# Exploring a nanobody interface on a DUF3310 domain-containing protein

The nanobody covered a patch of helices and adjoining loops on a small DUF3310 domain-containing protein, where exposed aromatic rings lay among charged and polar side chains.

Target sequence: MERKYFEEEVLDYANNRKPKSWRVGQAVFNYIDNQYGVARDVQFKDNVDCFYDDKLIKDFLRLSYNRIRKKKGW

Starting nanobody (VHH, 119 residues): QVQLVESGGGLVQAGGSLRLSCAASGIISSIRIMGWYRQAPGKERELVAGIELIYGFIYYADSVKGRFTISRDNAKNTVYLQMNSLKPEDTAVYYCAARKAGYGPDWYWGQGTQVTVSS

In silico complex, binder last:
């Protein structure tokens, strides 16, 4: 899967379907955690955590994509 | 400053258990993540388990899932690693690590405790 389509999938959820009580960055984190299982790798290993800071969403998406690529062979 | 003191390492036979402790002291109110790294001879330091202290996110390396359990005691600012079903491959120096929330690699490290698992 190309990075562009991955980011569109995640941001569609985070902007259009997230629970109302979540910030966008929390929705990005939780979606990637649930669907791809790499969010905690980025949180703990890369020290980039959009759960706490929406300004980190772009970096979180990039780092998540790189880890998913390695894991799934994209 | 943050000080981390590990204890509980030692020599154990394969299949045995050890419990590591890490006591944090100093200016610790901004610490958001604590965890355990390990380093075997000739290998890079690897994250074994971590806990995020506000919301309780927990991380385990695949090699230790189901065998190791990270936990905390909020009253004592202490994090534990219960290591069960130990294997010779778990032999390493185990380091407590702590970090503030943020961007970038600003970790505080303990001095390490040796864990040796004999076959």
């Amino acid at each position: 899967m190309e990075r562009k389509y991955f980011e569109e999938e995640v941001l569609d959820y985070a902007n259009n379907r997230k629970p109302k009580s979540w910030r966008v960055g929390q929705a990005v984190f939780n979606y990637i955690d649930n669907q791809y299982g790499v969010a905690r790798d980025v949180q703990f290993k890369d020290n980039v955590d959009c759960f706490y800071d929406d300004k980190l969403i772009k970096d979180f998406l990039r780092l998540s994509y790189n880890r998913i690529r390695k894991k799934k062979g994209w | 400053q943050v000080q981390l003191v590990e204890s509980g390492g030692g020599l154990v036979q394969a299949g045995g258990s050890l419990r590591l402790s890490c006591a944090a002291s100093g200016i610790i109110s901004s610490i958001r993540i604590m965890g355990w790294y390990r380093q075997a001879p000739g290998k890079e330091r690897e994250l074994v388990a971590g806990i995020e202290l506000i919301y309780g996110f927990i991380y385990y390396a695949d090699s230790v899932k189901g065998r190791f359990t990270i936990s905390r005691d909020n009253a004592k600012n202490t994090v534990y690693l219960q290591m069960n079903s130990l294997k010779p491959e778990d032999t390493a120096v185990y380091y407590c690590a702590a970090r503030k929330a943020g961007y970038g690699p600003d970790w505080y490290w303990g001095q390490g405790t040796q864990v040796t698992v004999s076959s």

Numbering runs sequentially along each chain and follows no antibody scheme. The structures and binding effects described here, however plausible, were computed and not measured. Each variant was built on the working design, the best one up to that point, and compared with it. Every replacement was in the binder.

## 1. I51->Y + I58->Q

In CDR2, I51 grazed target F44, and the backbone of I58 hydrogen-bonded to target R40. According to the prediction, the pair made the binder far worse at holding the target. No reliable pose emerged, leaving no contacts to explain the loss or divide the blame. The starting sequence remained the working design.

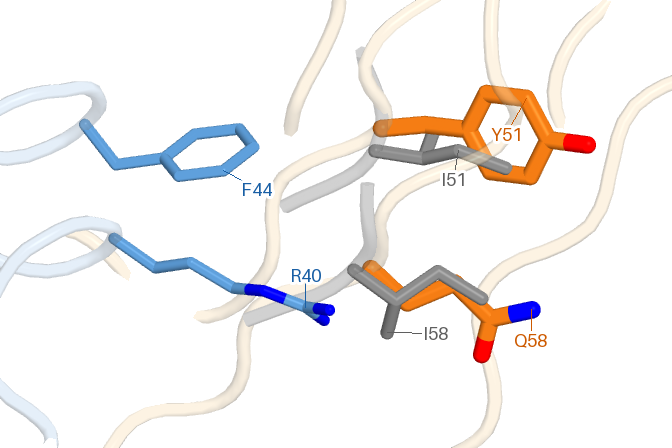
I51->Y + I58->Q near target R40 and F44, with old side chains in gray, new ones in orange and target residues in blue. These views use one predicted model apiece and draw its polar contacts as dashes; only those that persist from model to model count as bonds in the text.

## 2. R32->K + Y59->R

R32 in CDR1 rested against target Y52. Y59 in CDR2 lay across target D41, F44 and K45, hydrogen-bonding to K45. Incorporating both replacements sharply reduced predicted affinity, and they were dropped.

K32 still touched target Y52. R59 formed a salt bridge with target D41 but brought its positive charge close to target K45. That repulsion and the missing ring may have outweighed the bridge, though neither replacement was tested alone.

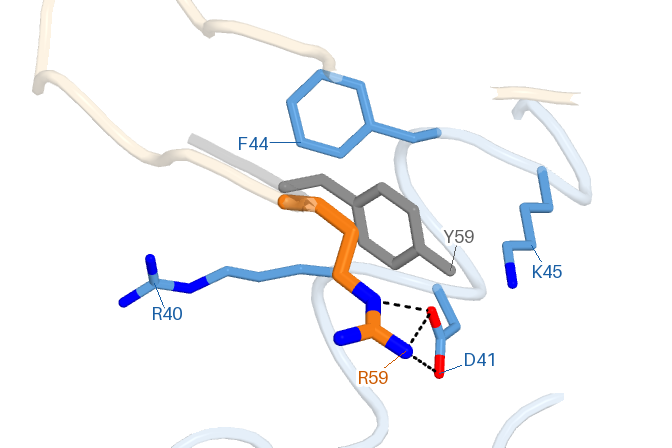
Y59->R beside target R40, D41, F44 and K45.

## 3. G50->L + R99->P

G50 in CDR2 only brushed target F44. R99 in CDR3 hydrogen-bonded to target N47 and to the backbone of target Q43 and F44. In this variant, modelled recognition of the target was far poorer than in the working design, which was retained.

The complex could not be placed with confidence. Proline cannot supply arginine's hydrogen bonds, and leucine needs much more room than glycine, so either could have been responsible.

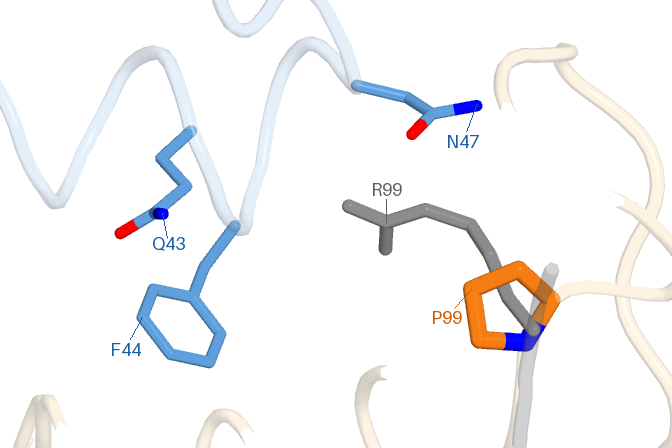
R99->P laid onto the earlier design's pose, with target Q43, F44 and N47.

## 4. R32->K + F57->L

R32 touched target Y52, while F57 in CDR2 nestled among target F29, Q43 and F51. In silico, affinity declined steeply relative to the working design, and the pair was discarded.

L57 reached only target F29, and K32 had no lasting contact. Leucine may have been too small to span the aromatic patch, although the lysine could also have contributed.

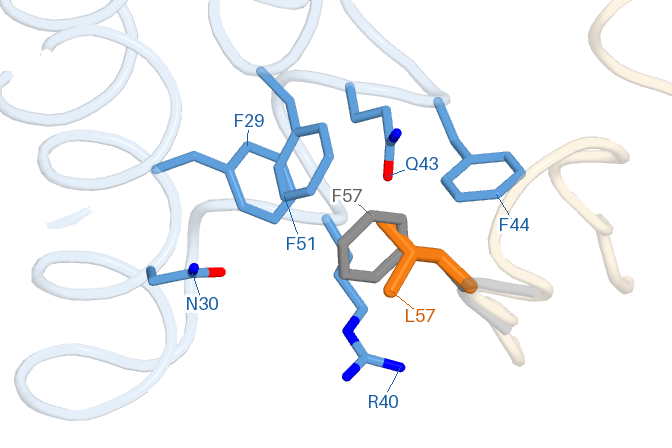
F57->L among target F29, N30, R40, Q43, F44 and F51.

## 5. A101->P

A101 in CDR3 made no consistent contact with the target. With proline there, the binder's predicted hold was neither appreciably tighter nor looser. P101 just grazed target N47, suggesting that the loop accommodated the rigid ring but gained little from it. Alanine stayed.

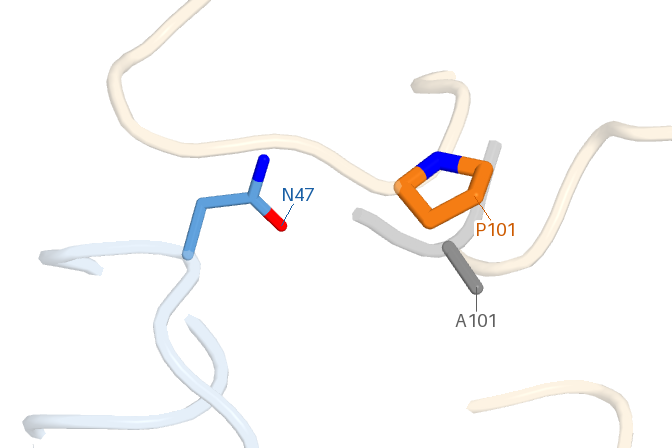
A101->P near target N47.

## 6. E52->Q + R99->K

Binder E52 in CDR2 leaned on target Y52 and hydrogen-bonded to it, and R99 bonded to target Q43, F44 and N47. The pair gave a much worse predicted binder and was set aside.

No dependable pose was found. Both replacements look conservative, but glutamine removes a negative charge and lysine lacks arginine's broad array of hydrogen-bond donors. Either difference might have mattered.

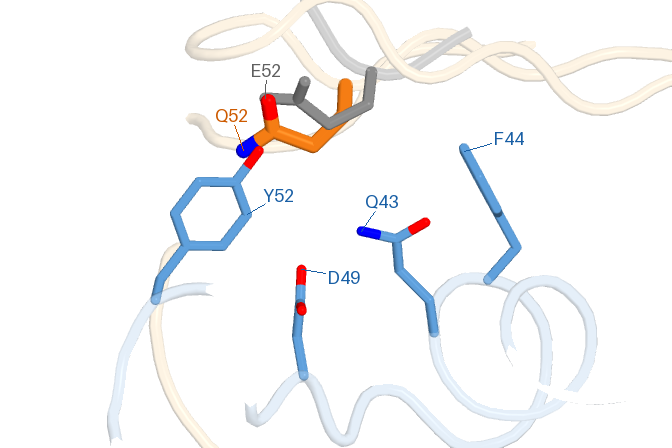
E52->Q beside target Q43, F44, D49 and Y52.

## 7. G102->N

G102 in CDR3 hydrogen-bonded through its backbone to target N47. According to the prediction, asparagine left the binder about as good at holding the target, so glycine was kept.

N102 touched target L56, but the backbone bond disappeared, as did the contact between binder Y103 and target V48. Gains and losses appeared to cancel.

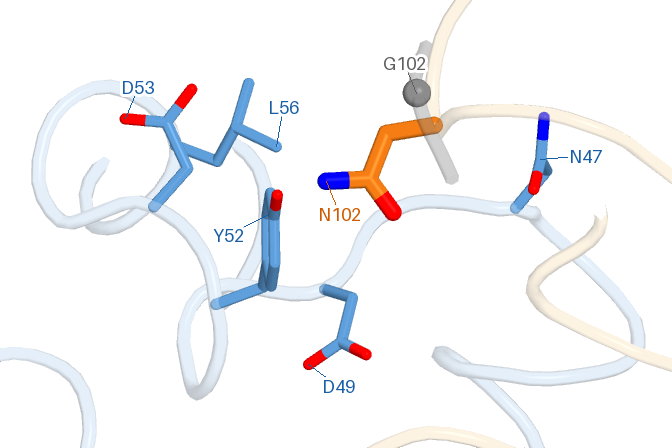
G102->N with target N47, D49, Y52, D53 and L56.

## 8. E52->L

Binder E52 touched target Y52 and shared a hydrogen bond with it. Incorporating leucine greatly reduced computed affinity, and it was not adopted. The model settled on no convincing pose. Leucine can lie against a ring but cannot accept a hydrogen bond, so this site probably needed a polar group.

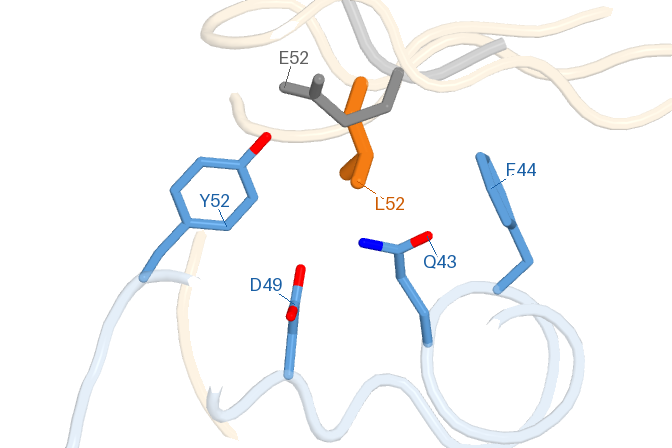
E52->L beside target Q43, F44, D49 and Y52.

## 9. E52->D

Here the glutamate bonded to target Y52 was shortened by one carbon. Predicted recognition of the target improved, and the variant became the working design.

D52 kept both the hydrogen bond and the packing against target Y52, despite lying near the like charge of target D49. Binder W107 also came to touch target N47. The shorter side chain probably positioned its carboxylate more comfortably.

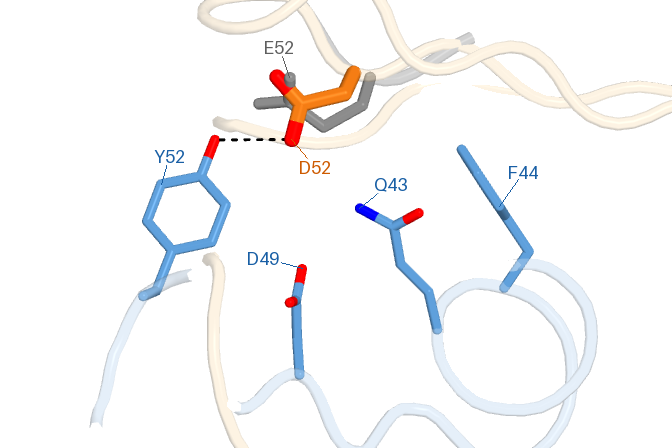
E52->D beside target Q43, F44, D49 and Y52.

## 10. R32->K + Y103->K

R32 lay against target Y52, and Y103 in CDR3 against target V48 and L56. In silico, affinity improved over the working design, and both replacements were carried forward.

K32 preserved the contact with target Y52. K103 gave up target V48, kept target L56 and formed a salt bridge with target D59. Lysine suits such a site, having a hydrocarbon stem and a charged tip. The bridge was a plausible source of the gain, but the two effects were not separated.

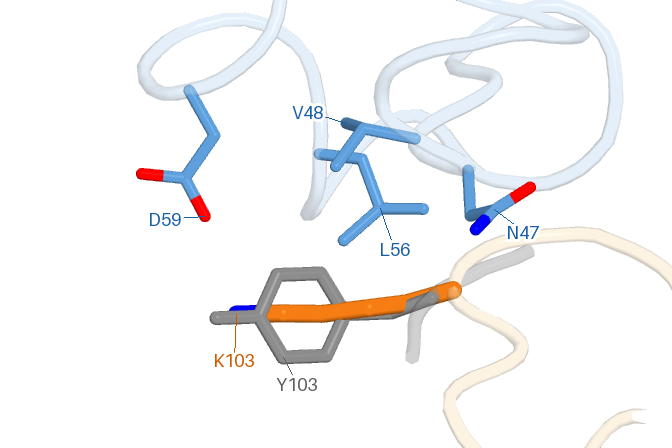
Y103->K with target N47, V48, L56 and D59.

## 11. I58->P

The backbone of I58 hydrogen-bonded to target R40. The predicted effect of proline was a far looser hold, so isoleucine remained.

P58 lost the bond and scarcely reached target R40, while neighboring binder F57 slipped off target F29 and F51. Proline restricts the backbone and has no amide hydrogen, so it probably disturbed this whole stretch of CDR2.

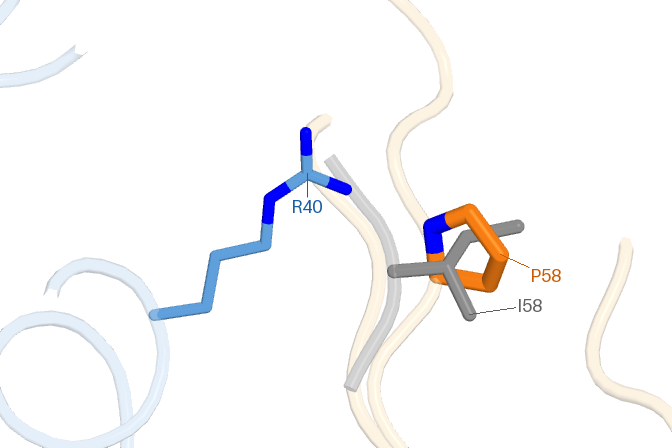
I58->P near target R40.

## 12. Y55->V + W107->N

Y55 in CDR2 touched target F51 and Y52, and W107 in CDR3 touched target N47. Together the replacements gave a worse predicted binder and were not kept.

V55 held on to target F51 alone, and N107 had no steady partner. Each exchanged a large aromatic side chain for a small one, so lost packing at either site could account for the decline.

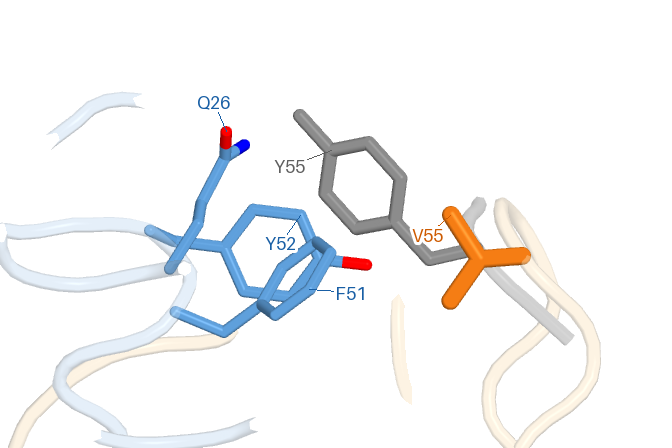
Y55->V with target Q26, F51 and Y52.

## 13. Y59->P

In the working design, binder Y59 spanned target R40, D41, F44 and K45. According to the prediction, proline made the binder far worse at holding the target, and tyrosine was retained.

P59 reached only target R40 and F44, and a backbone hydrogen bond between binder G102 and target D49 also vanished. Losing the broad ring, constraining the backbone, or both, may have shifted the binder.

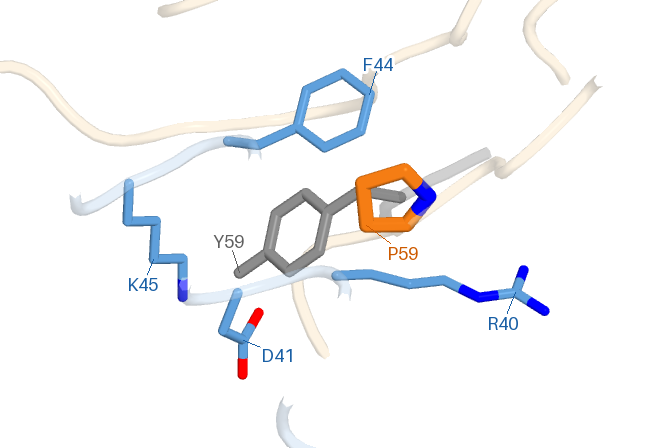
Y59->P beside target R40, D41, F44 and K45.

## 14. K32->F + I58->W

K32 rested on target Y52, and I58 made its backbone bond to target R40. Incorporating the two aromatic residues cut predicted affinity heavily, and both were dropped. No trustworthy pose was obtained. Added bulk was a possible cause, but there were no contacts to confirm it.

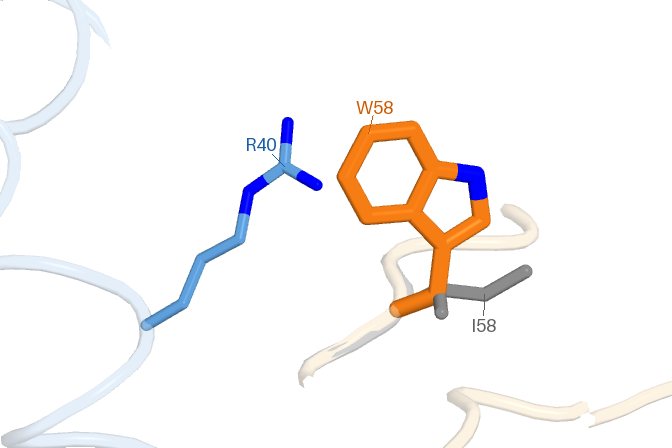
I58->W near target R40.

## 15. D52->E

Binder D52 by now hydrogen-bonded to target Q43 as well as Y52. With glutamate restored, modelled recognition was far poorer than in the working design, so aspartate stayed.

E52 bonded to target Y52 but not Q43. Binder K32 left target Y52, and binder G102 lost its backbone bond to target D49. As the charge was unchanged, this pointed to side-chain length, in agreement with variant 9.

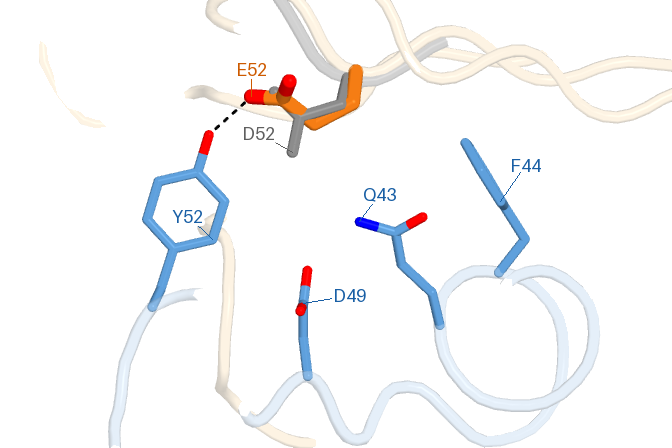
D52->E beside target Q43, F44, D49 and Y52.

## 16. F57->L + G102->V

F57 touched target F29, Q43 and F51, and G102 bonded backbone to backbone with target D49. In silico, affinity fell far below that of the working design, which went unchanged.

L57 kept target F29 and F51 but lost Q43. V102 retained the backbone bond and touched target Y52 and L56, while binder A101 lost target Y52. The contacts explained little of so large a drop. Leucine at 57 was shared with variant 4, which made it a suspect without clearing valine.

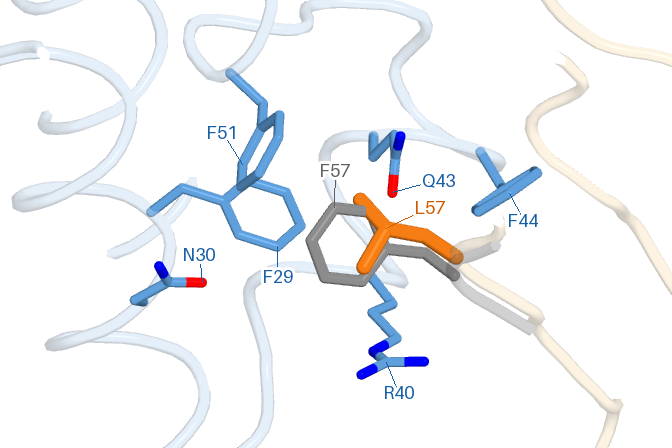
F57->L among target F29, N30, R40, Q43, F44 and F51.

## 17. K100->E + P105->T

Neither K100 nor P105, both in CDR3, had a steady target contact. The predicted effect of replacing them was a tighter hold, and both replacements entered the working design.

E100 merely grazed target D49, and T105 target N47, too little to explain the gain. A change in the loop's preferred shape was possible, but neither residue could be credited individually.

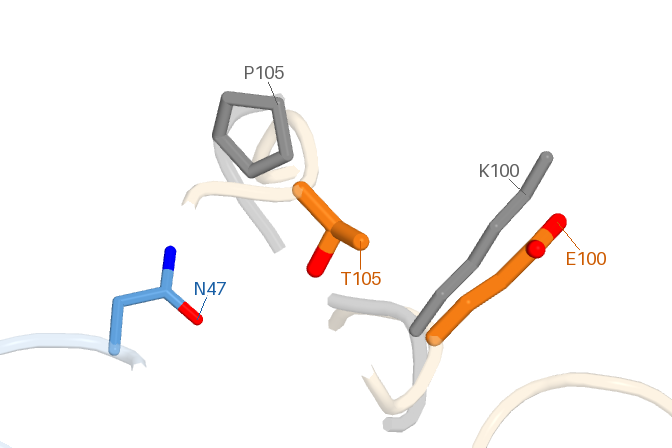
K100->E + P105->T near target N47.

## 18. I54->R + T105->A

I54 in CDR2 lay against target Y52, and T105 brushed target N47. The pair produced essentially no change in predicted binding and was not carried forward.

R54 still touched target Y52, presumably using its long side chain much as isoleucine had, while A105 made no lasting contact. Both positions seemed tolerant, unless opposing effects cancelled.

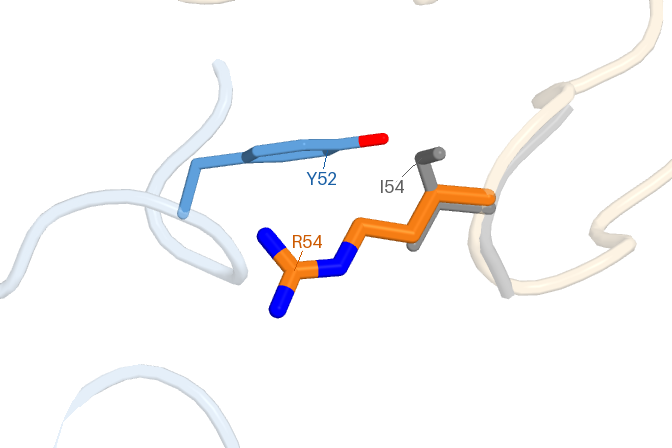
I54->R beside target Y52.

## 19. I33->L + F57->G

I33 in CDR1 touched target F44, and F57 touched target F29 and F51. According to the prediction, the pair made the binder far worse at holding the target, and it was rejected.

L33 kept target F44 and added Q43, but G57 left the aromatic patch uncovered. Binder I58 lost its bond to target R40, and binder R99 lost a salt bridge with target D49. Removal of the ring was the likelier cause, though it was not isolated.

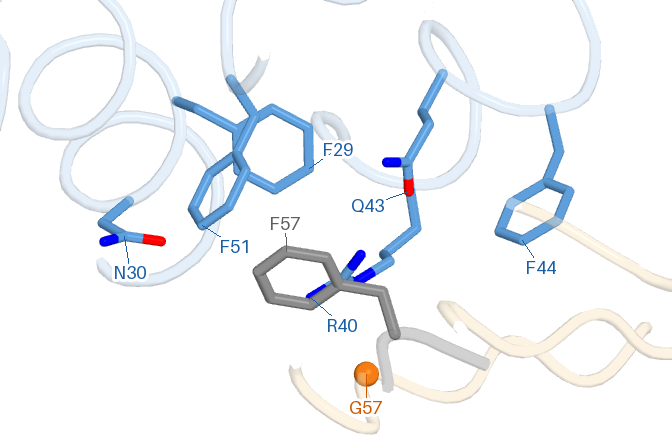
F57->G among target F29, N30, R40, Q43, F44 and F51.

## The resulting design

The best design was variant 17, carrying R32->K + E52->D + K100->E + Y103->K + P105->T. It was predicted to bind far better than the starting nanobody, with a confidently modelled interface.

Final sequence: QVQLVESGGGLVQAGGSLRLSCAASGIISSIKIMGWYRQAPGKERELVAGIDLIYGFIYYADSVKGRFTISRDNAKNTVYLQMNSLKPEDTAVYYCAAREAGKGTDWYWGQGTQVTVSS

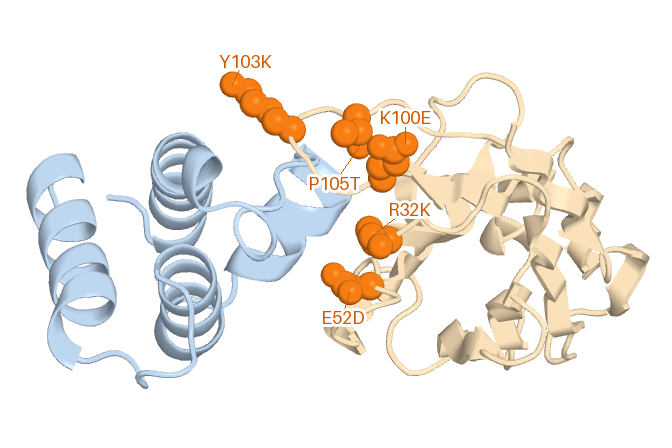
The whole final complex, with the target in pale blue, the binder in pale orange and side chains that differ from the start as orange spheres.

## What the target wants from a binder

The predictions favored aromatic side chains in CDR2: Y55 against target F51 and Y52, F57 against target F29 and F51, and Y59 across target R40, D41, F44 and K45. Binder I33 and framework L47 added hydrophobic cover for target F44. The clearest preference was at binder position 52, for a short aspartate hydrogen-bonding to target Q43 and Y52.

In CDR3 they favored polar contacts. R99 bonded to target Q43, N47 and D49, the backbones of G102 and G104 paired with target D49 and N47, and K103 reached over target L56 to D59, despite the nearby positive charge of target R62. Binder positions 54, 101 and 105 looked more forgiving.

The predictions argued against glutamate or leucine at binder position 52 and proline at 58 or 59. Smaller residues at 55 or 57, bulkier ones at 58, arginine at 59 and replacement of R99 also fared poorly, although that evidence came only from paired replacements.